# Side-chain changes in an antibody Fv directed at CyaY

A loop glutamine near the C terminus of the bacterial iron-sulfur cluster assembly protein CyaY marks this site, forming hydrogen bonds with every VH binding loop of the starting antibody Fv. All structures and outcomes here come from prediction, not from measurement.

CyaY sequence: MDDKEFSALAEAALARIEAALEAAEADIDFELAAGGVLEVEFADGSKIVVNRHGVAREIWVAARSGGFHFRWDGNVWRDTRDNAELMDKLSLLASQQAGAQLILR

Starting Fv: VH: QVQLVQSGAEVKKPGSSVKVSCKASGYTFTNHAISWVRQAPGQGLEYLGIILTLVDYANYNEKFKGRVTITADKSTSTAYMELSSLRSEDTAVYYCARDLSNTGDYYSAFDVWGQGTMVTVSS VL: DVVMTQSPLSLPVTLGQPASISCRSSQSLVGRRRNIYLYWFQQRPGQSPRRLIYKVSNRASGVPDRFSGSGSGTDFTLKISRVEAEDVGVYYCMQIQGFTRTFGQGTKLEIK

Here is the predicted structure of the unmutated complex.
């Protein structure tokens, strides 16, 4: 995967995450900061940070429970440790921090 | 029709445990969280905790953390609340209630309640 | 911790007259998107609680239009425009913040 292909896929993933967060009714704020870092802040002051890592060709997610790395498998982004799909993992992490059952699609 | 049906009344001795069931019907069980609330005789409502049924994650009122365990069984559409190390002041009616939907919307919060389960703790 | 304080705790009312129940929180309930997660419940004698109002002012399905909710910040009110015999019971406010749900102490409405 070259730099251009990775950037396009990662940009699409971040856009999908933003759209899902906007559609959620939970008490959260989010912002796409400079350099393409997506920061989500929850009512308790905790955060989830979604960033891309160009050299690794990964999307990185930092949450209260830990750090998670995702790679493109040709169809979806998969967690490098347990193979969970990116949006499914984000749904779990966001639910834990929001105090709400949140499904990001 | 959406229903939450709870297990029957229980009489327990101090120091024992009780496990109350809450069977959901009339909706997709994993679309909503389930919360638990109790009411001592002549007293108000007291929140115990919640289970996020799709992601299988429970959170508890700090007052009860360490004594309460809330679980769900997706295959039977049933939530459970277990309270251990029972004391006489745990005598109460225990309710389950349907809580937040998958979008985190607060329109569904506590919109359907179970019939209640009387738990009596006496020596 | 958020404390929810109701007043009055006992409310005798003449049939057909209005009733008003106050609920005050120890801190603002306004969320980041300016949503306010404040709810009202009715518990008739010997029954499970029933939701009347969600998110301050929205009536739940099947709740008569004589019930209304209002308020902002820390001060919230449930009003019944004309009390009927079936309205006897205890009324609770409740707030949601994250995983926390906090009930007020309850207001017992009685017909005098």
């Amino acid at each position: 995967m070259d730099d251009k292909e990775f950037s396009a896929l990662a940009e699409a993933a971040l856009a999908r995450i933003e759209a899902a967060l906007e559609a959620a009714e939970a008490d959260i704020d989010f912002e796409l900061a400079a350099g393409g870092v997506l920061e989500v802040e929850f009512a308790d002051g905790s955060k989830i940070v979604v960033n891309r890592h160009g050299v690794a060709r990964e999307i990185w997610v930092a949450a209260r429970s830990g750090g998670f790395h995702f790679r493109w498998d040709g169809n979806v982004w998969r967690d490098t440790r347990d193979n969970a799909e990116l949006m499914d993992k984000l749904s779990l992490l966001a639910s834990q921090q929001a105090g709400a059952q949140l499904i990001l699609r | 029709q959406v229903q939450l049906v709870q297990s029957g009344a229980e009489v327990k001795k101090p120091g024992s445990s009780v496990k109350v069931s809450c069977k959901a019907s009339g909706y997709t069980f994993t679309n909503h969280a389930i919360s638990w609330v109790r009411q001592a005789p002549g007293q108000g409502l007291e929140y115990l905790g919640i289970i996020l049924t799709l992601v299988d994650y429970a959170n508890y009122n700090e007052k009860f953390k360490g004594r309460v365990t809330i679980t769900a069984d997706k295959s039977t559409s049933t939530a459970y609340m277990e309270l251990s190390s029972l004391r006489s002041e745990d005598t109460a009616v225990y309710y389950c209630a349907r809580d937040l939907s998958n979008t985190g919307d607060y329109y569904s919060a506590f919109d359907v309640w179970g019939q209640g389960t009387m738990v009596t703790v006496s020596s | 911790d958020v404390v929810m304080t109701q007043s009055p705790l006992s409310l005798p009312v003449t049939l057909g007259q209005p009733a008003s129940i106050s609920c005050r929180s120890s801190q603002s309930l306004v969320g980041r998107r300016r949503n306010i997660y404040l709810y009202w419940f009715q518990q008739r004698p010997g029954q499970s609680p029933r939701r009347l109002i969600y998110k301050v002012s929205n009536r739940a399905s099947g709740v008569p239009d004589r019930f209304s909710g209002s308020g902002s910040g820390t001060d919230f009110t449930l009003k019944i425009s004309r009390v009927e015999a079936e309205d006897v019971g205890v009324y609770y406010c409740m707030q949601i913040q994250g995983f926390t749900r906090t009930f007020g102490q309850g207001t017992k409405l009685e017909i005098k």

Numbering is sequential along each chain. Antibody residues carry the prefix VH or VL, and unprefixed residues belong to CyaY. The glutamine, Gln101, lies in a loop following the helix that bears Leu92 and Gln96. Beside them, an acidic patch including Glu25, Asp27, Asp29 and Glu41 meets CDR-H3 and CDR-L1. Each candidate is made from, and compared with, the best design so far, called the parent.

## 1. VH Asn102Phe

In CDR-H3, VH Asn102 hydrogen-bonds to Gln101 and lies against Ile103, pairing with it backbone to backbone. The phenylalanine candidate is predicted to bind far more weakly. No reliable pose emerges, plausibly because a bulky ring without hydrogen-bonding groups cannot stand in for a small amide.

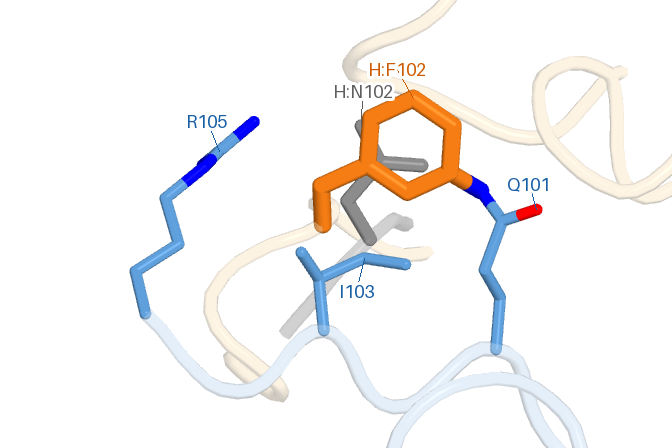
VH Asn102Phe near Gln101, Ile103 and Arg105, with the old side chain gray, the new one orange and CyaY residues blue. Only one of the repeated predictions is pictured each time, with dashes for its possible hydrogen bonds; the description keeps to bonds found in a majority of the models.

## 2. VL Gly98Leu and VL Phe99Gly

Both changes fall in CDR-L3, where VL Gly98 grazes Ala98 and Gly99, and VL Phe99 rests on Gln96 and Gly99. The calculation strongly disfavors the pair and cannot place the Fv with confidence. Losing the ring that covers the end of the helix is a possible cause, although this candidate does not separate the changes.

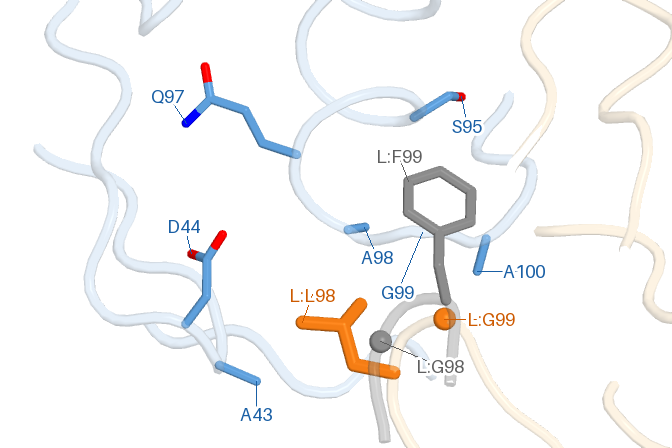
VL Gly98Leu and VL Phe99Gly near Asp44, Ser95, Ala98 and Gly99.

## 3. VH Thr53Pro and VL Phe99Gly

The backbone of VH Thr53, in CDR-H2, hydrogen-bonds to Gln101, while VL Phe99 covers Gln96 and Gly99. This candidate is expected to be a much weaker binder, and its pose is uncertain. Proline lacks a backbone NH and glycine lacks a side chain, so either change could cost a contact.

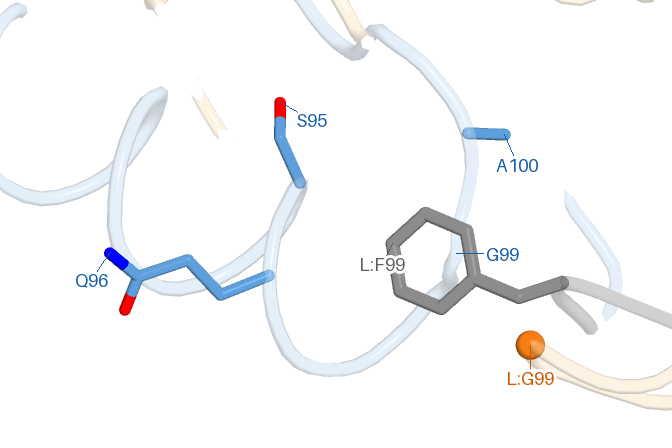
VL Phe99Gly beside Ser95, Gln96, Gly99 and Ala100.

## 4. VH Tyr57Phe and VH Gly104Asp

VH Tyr57 of CDR-H2 leans on Gln96, and VH Gly104 of CDR-H3 skims Glu25, Ala26 and the stretch from Ala100 to Leu102. Predicted binding is far weaker, with no dependable pose. Aspartate may crowd this narrow space and repel Glu25, but the missing tyrosine hydroxyl could also matter.

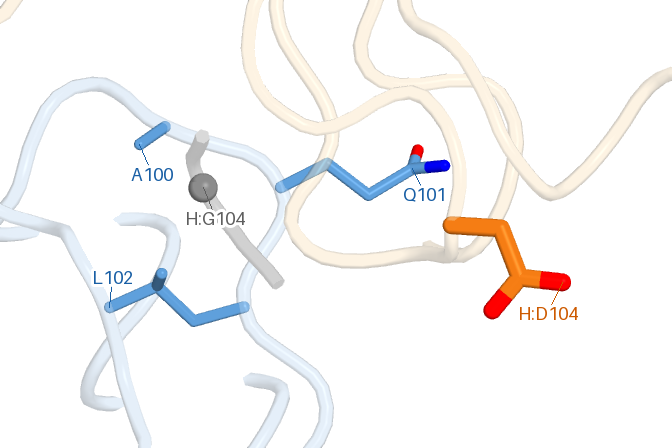
VH Gly104Asp, overlaid on the parent's pose, near Ala100, Gln101 and Leu102.

## 5. VH Leu52Lys and VH Thr53Tyr

In CDR-H2, VH Leu52 contacts Ser95, Ala100 and Gln101, next to the backbone hydrogen bond from VH Thr53 to Gln101. The calculation disfavors this candidate and leaves its placement unresolved. Burying a charge or accommodating a large ring could each be responsible.

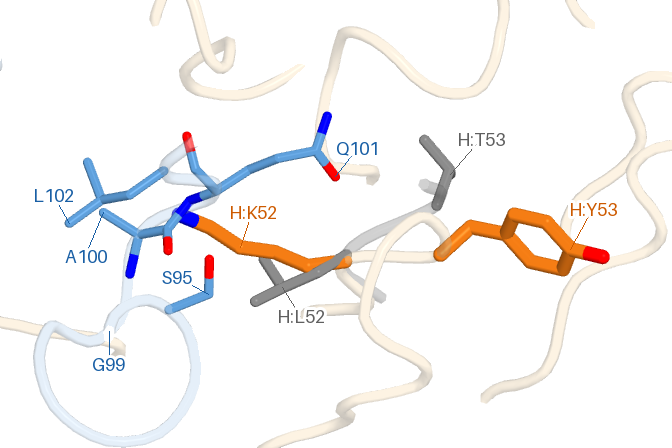
VH Leu52Lys and VH Thr53Tyr, overlaid on the parent's pose, near Ser95, Ala100 and Gln101.

## 6. VH Ser101Asn and VL Gly98Leu

VH Ser101 of CDR-H3 has only glancing contact with Gln101, as VL Gly98 does with Ala98 and Gly99. The candidate is predicted to bind more tightly and becomes the parent.

The asparagine remains marginal to Gln101, whereas the leucine reaches Asp44, and VH Thr103 gains a backbone-to-backbone hydrogen bond with Ala26. Added packing and a better-seated CDR-H3 may both help, but neither change can be credited alone. The result also suggests that VL Phe99Gly is the main liability in candidate 2.

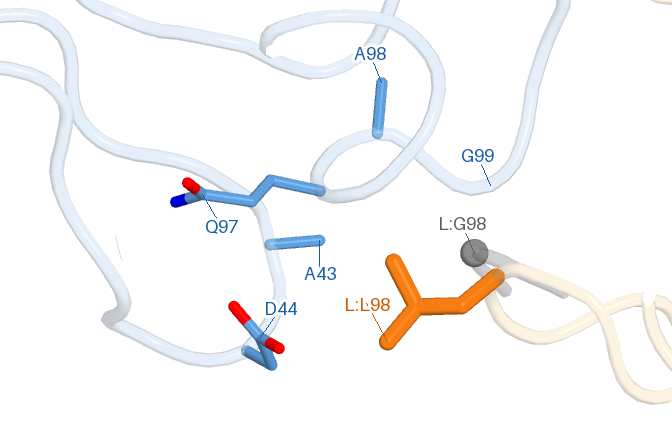
VL Gly98Leu near Ala43, Asp44, Gln97, Ala98 and Gly99.

## 7. VH Ser108Tyr

VH Ser108 lies in CDR-H3 and makes no persistent contact with CyaY. Tyrosine is favored by the calculation and is carried forward. It makes no persistent contact either, so the contacts do not explain the gain. Indirect support of the loop is one possibility.

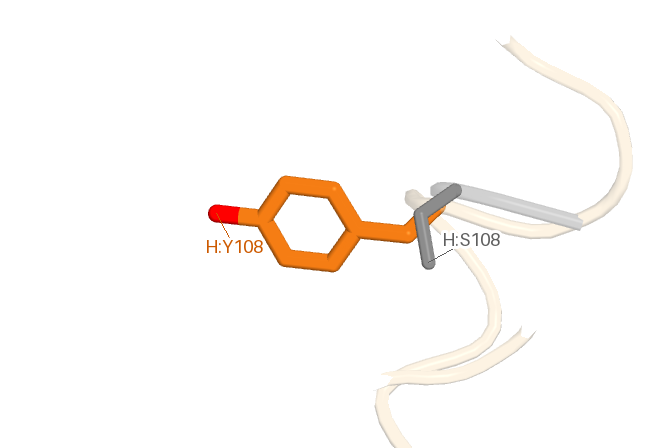
VH Ser108Tyr, with no CyaY residue close enough to be drawn.

## 8. VL Phe99Asn

The ring of VL Phe99 still lies over Gln96 and Gly99 in the parent. With asparagine there, the Fv is expected to be a far weaker binder and adopts no well-defined pose. This isolated change suggests that a small polar group cannot replace the broad nonpolar face, which suits the exposed backbone of a target glycine.

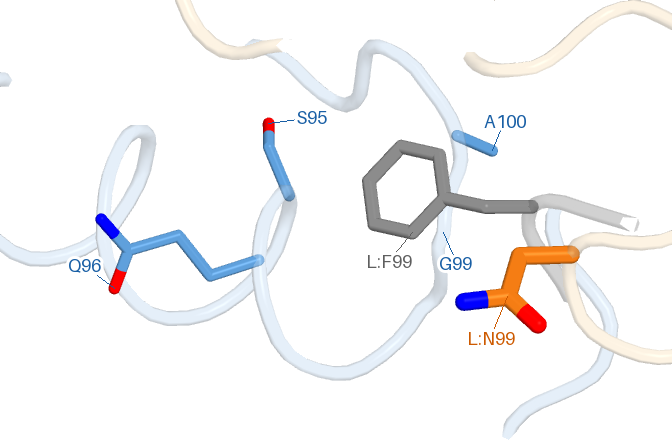
VL Phe99Asn beside Ser95, Gln96, Gly99 and Ala100.

## 9. VH Asn101Thr

VH Asn101, acquired in candidate 6, only brushes Gln101. Threonine is heavily disfavored by the calculation. Its own contact is just as light, but the parent's backbone hydrogen bond from VH Val55 to Gln101 disappears. A side chain branched next to the backbone may shift how the VH loops sit around the glutamine.

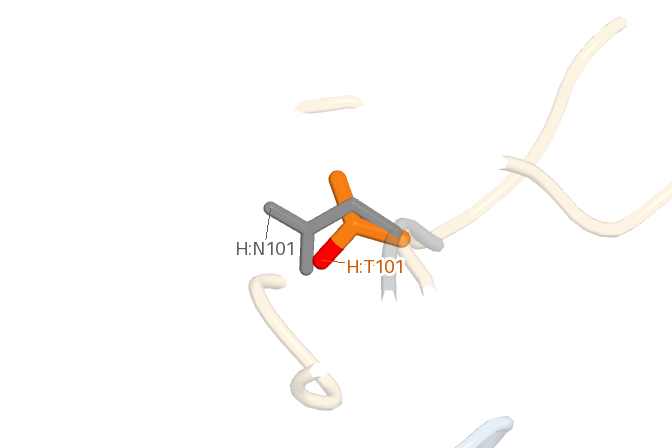
VH Asn101Thr, with no CyaY residue near enough to appear.

## 10. VH Val55Met and VL Phe99Gly

VH Val55 of CDR-H2 touches Leu92 and bonds to Gln101 through its backbone, while VL Phe99 sits against Gln96 and Gly99. Much weaker binding is predicted, without a trustworthy pose. Given candidate 8, loss of the ring could suffice, so little can be concluded about methionine.

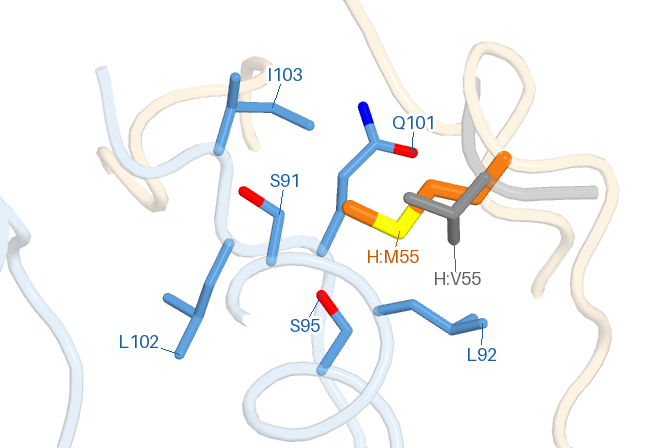
VH Val55Met near Leu92, Ser95, Gln101 and Ile103.

## 11. VH Leu52Ile

VH Leu52 fits against Ala100 and Gln101 in the parent. Its isomer isoleucine is predicted to make the Fv bind far more weakly, and no convincing complex results. Since size and hydrophobicity hardly differ, the position of the branch probably matters against this part of the CyaY loop.

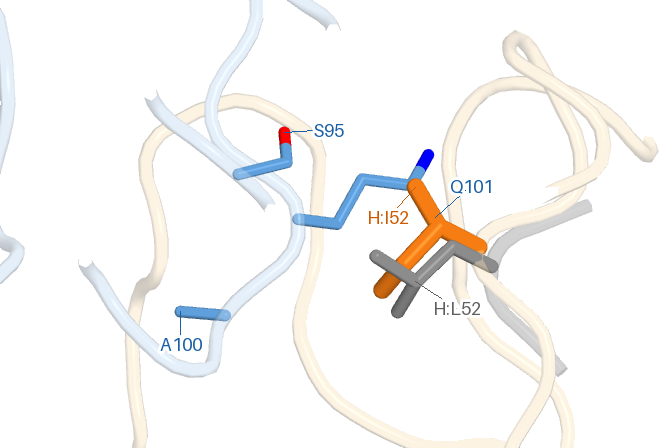
VH Leu52Ile beside Ser95, Ala100 and Gln101.

## 12. VH Leu54Gln and VH Gly104Ile

VH Leu54 of CDR-H2 meets Ile103 and makes a backbone hydrogen bond to Gln101. VH Gly104 sits between the loops bearing Glu25 and Gln101, lightly touching both. The calculation strongly disfavors the candidate and finds no settled pose. Glutamine may spoil a hydrophobic contact, or isoleucine may not fit where glycine does, and the effects cannot be separated.

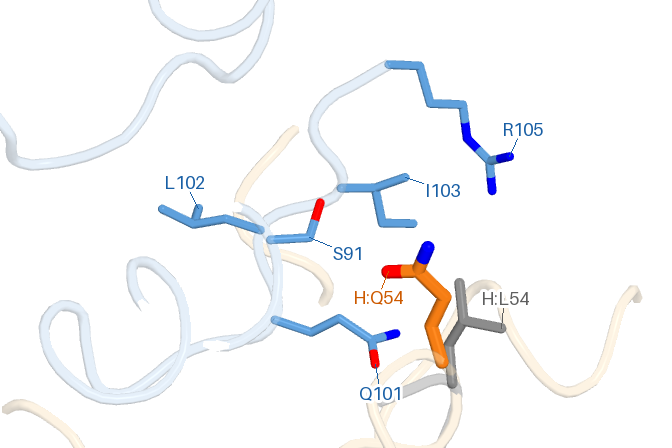
VH Leu54Gln near Gln101, Leu102, Ile103 and Arg105.

## 13. VH Val55Leu

The side chain of VH Val55 rests on Leu92, and its backbone bonds to Gln101. The leucine candidate is predicted to bind far more tightly and becomes the parent.

Leucine keeps those interactions and also lies against Gln101 and Ile103, although VH Leu100 loses its packing with Ala100. The extra carbon apparently lets a nonpolar side chain span the gap between the CyaY helix and the following loop.

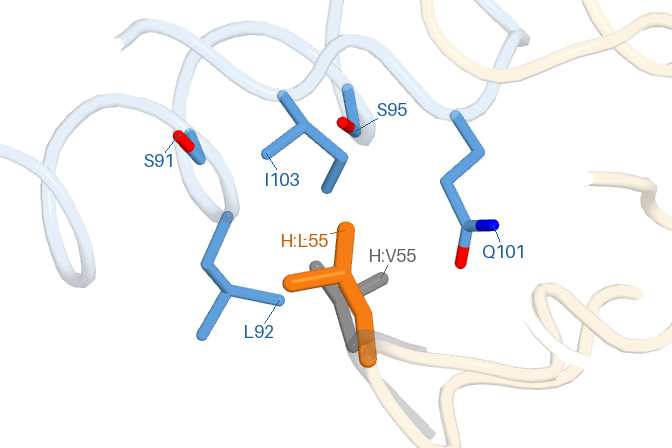
VH Val55Leu among Ser91, Leu92, Ser95, Gln101 and Ile103.

## 14. VL Tyr37Phe

VL Tyr37, in CDR-L1, lies against Asp27. Predicted binding is essentially unchanged with phenylalanine, and the parent is retained. The contact with Asp27 persists, which suggests that the ring supplies it and the hydroxyl adds little.

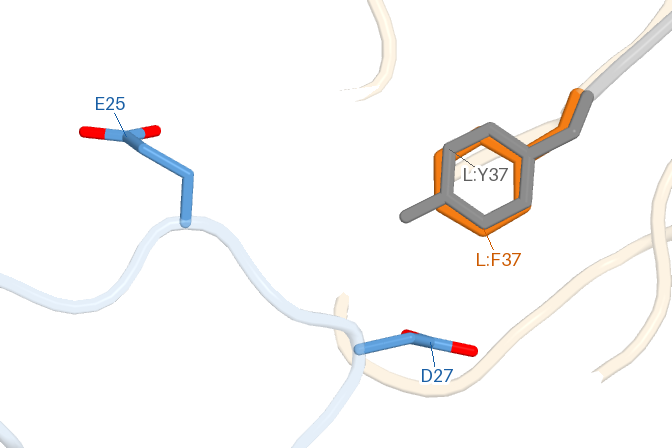
VL Tyr37Phe beside Glu25 and Asp27.

## 15. VH Leu55Lys

VH Leu55 spans Leu92, Gln101 and Ile103. The lysine candidate is expected to be a much weaker binder. The backbone hydrogen bond to Gln101 survives, but the side chain now runs along Ser91 and Leu92, giving up its packing with the loop. Length alone seems insufficient, probably because a charged tip is poorly suited to the space between Leu92 and Ile103.

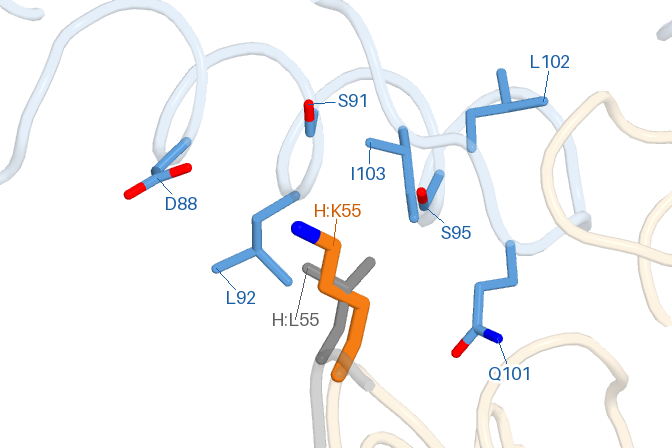
VH Leu55Lys near Asp88, Ser91, Leu92, Gln101 and Ile103.

## 16. VL Arg101Asn

VL Arg101 of CDR-L3 only just reaches Gly99. Asparagine is disfavored by a wide margin in the calculation. It has no lasting contact with CyaY, but so small a loss hardly explains the result. Arginine may support neighboring loops or complement the target's overall negative charge.

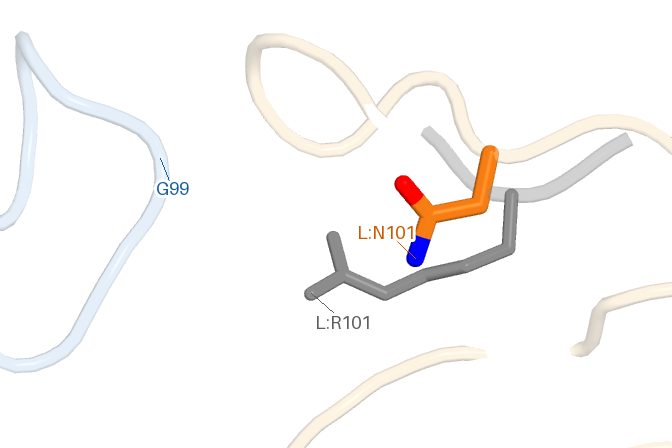
VL Arg101Asn near Gly99.

## 17. VL Arg32Leu

In CDR-L1, VL Arg32 forms salt bridges with Asp29 and Glu41, touches Asp27 and Ala43, and bonds to Asp27 through its backbone. The leucine candidate is predicted to bind about as tightly as the parent, which is kept.

Leucine preserves the backbone bond and settles against Asp27, Ile28, Phe42 and Ala43. Nonpolar packing may offset the lost salt bridges, which often contribute little when exposed to water.

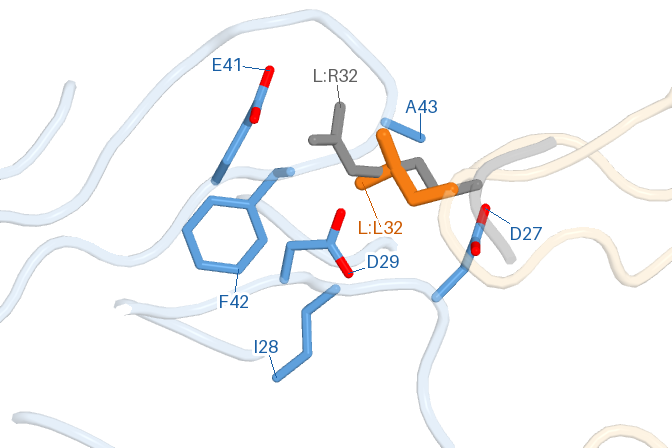
VL Arg32Leu near Asp27, Ile28, Asp29, Glu41, Phe42 and Ala43.

## 18. VL Phe99His

This change exchanges the ring of VL Phe99, lying on Gln96 and Gly99, for an imidazole. The Fv is predicted to bind far more weakly. Histidine touches the same residues, while VL Arg32 loses its contact with Ala43. The contacts explain this only partly, but together with the asparagine result it suggests that the size and nonpolar character of the ring both matter.

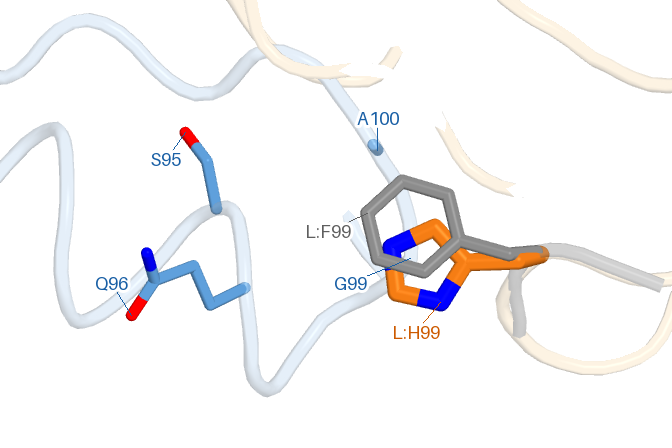
VL Phe99His beside Ser95, Gln96, Gly99 and Ala100.

## The final design and what CyaY asks of a binder

The best design is candidate 13, which carries VH Val55Leu, VH Ser101Asn, VH Ser108Tyr and VL Gly98Leu. It is expected to be a far stronger binder than the starting Fv, and its interface is modelled with confidence.

Final Fv: VH: QVQLVQSGAEVKKPGSSVKVSCKASGYTFTNHAISWVRQAPGQGLEYLGIILTLLDYANYNEKFKGRVTITADKSTSTAYMELSSLRSEDTAVYYCARDLNNTGDYYYAFDVWGQGTMVTVSS VL: DVVMTQSPLSLPVTLGQPASISCRSSQSLVGRRRNIYLYWFQQRPGQSPRRLIYKVSNRASGVPDRFSGSGSGTDFTLKISRVEAEDVGVYYCMQIQLFTRTFGQGTKLEIK

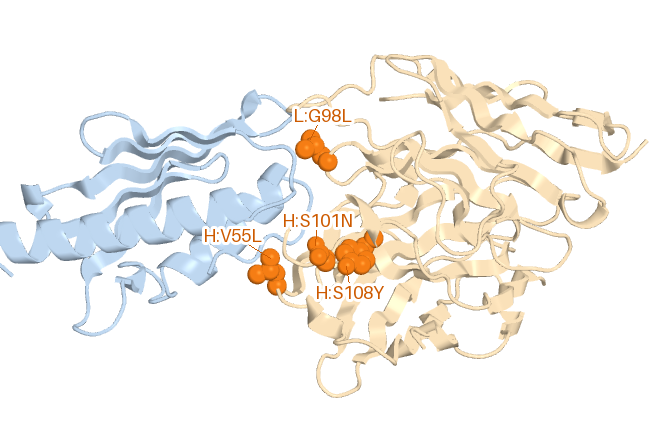
The final complex, with CyaY pale blue, the Fv pale orange and the side chains that differ from the start as orange spheres.

The predictions favor a binder that surrounds Gln101 with hydrogen bonds, here from VH Asn102 and the backbones of VH Thr30, VH Thr53, VH Leu54 and VH Leu55. CDR-H3 also pairs its backbone with those of Ile103, Glu25 and Ala26. Around this polar center, the preferred side chains are nonpolar and specific in shape: leucine at VH 52 against Ala100, leucine at VH 55 between Leu92 and Ile103, and phenylalanine at VL 99 over Gln96 and Gly99.

Leucine at VL 98 and asparagine at VH 101 are favored as a pair. Tyrosine at VH 108 and arginine at VL 101 are preferred despite little or no direct contact. The acidic patch appears more tolerant, accepting leucine at VL 32 or phenylalanine at VL 37.

The calculations argue against phenylalanine at VH 102, isoleucine at VH 52, threonine at VH 101, lysine at VH 55, asparagine at VL 101, and smaller or more polar residues at VL 99. They also suggest keeping VH Thr53, VH Leu54, VH Tyr57 and VH Gly104, though that evidence comes only from paired changes.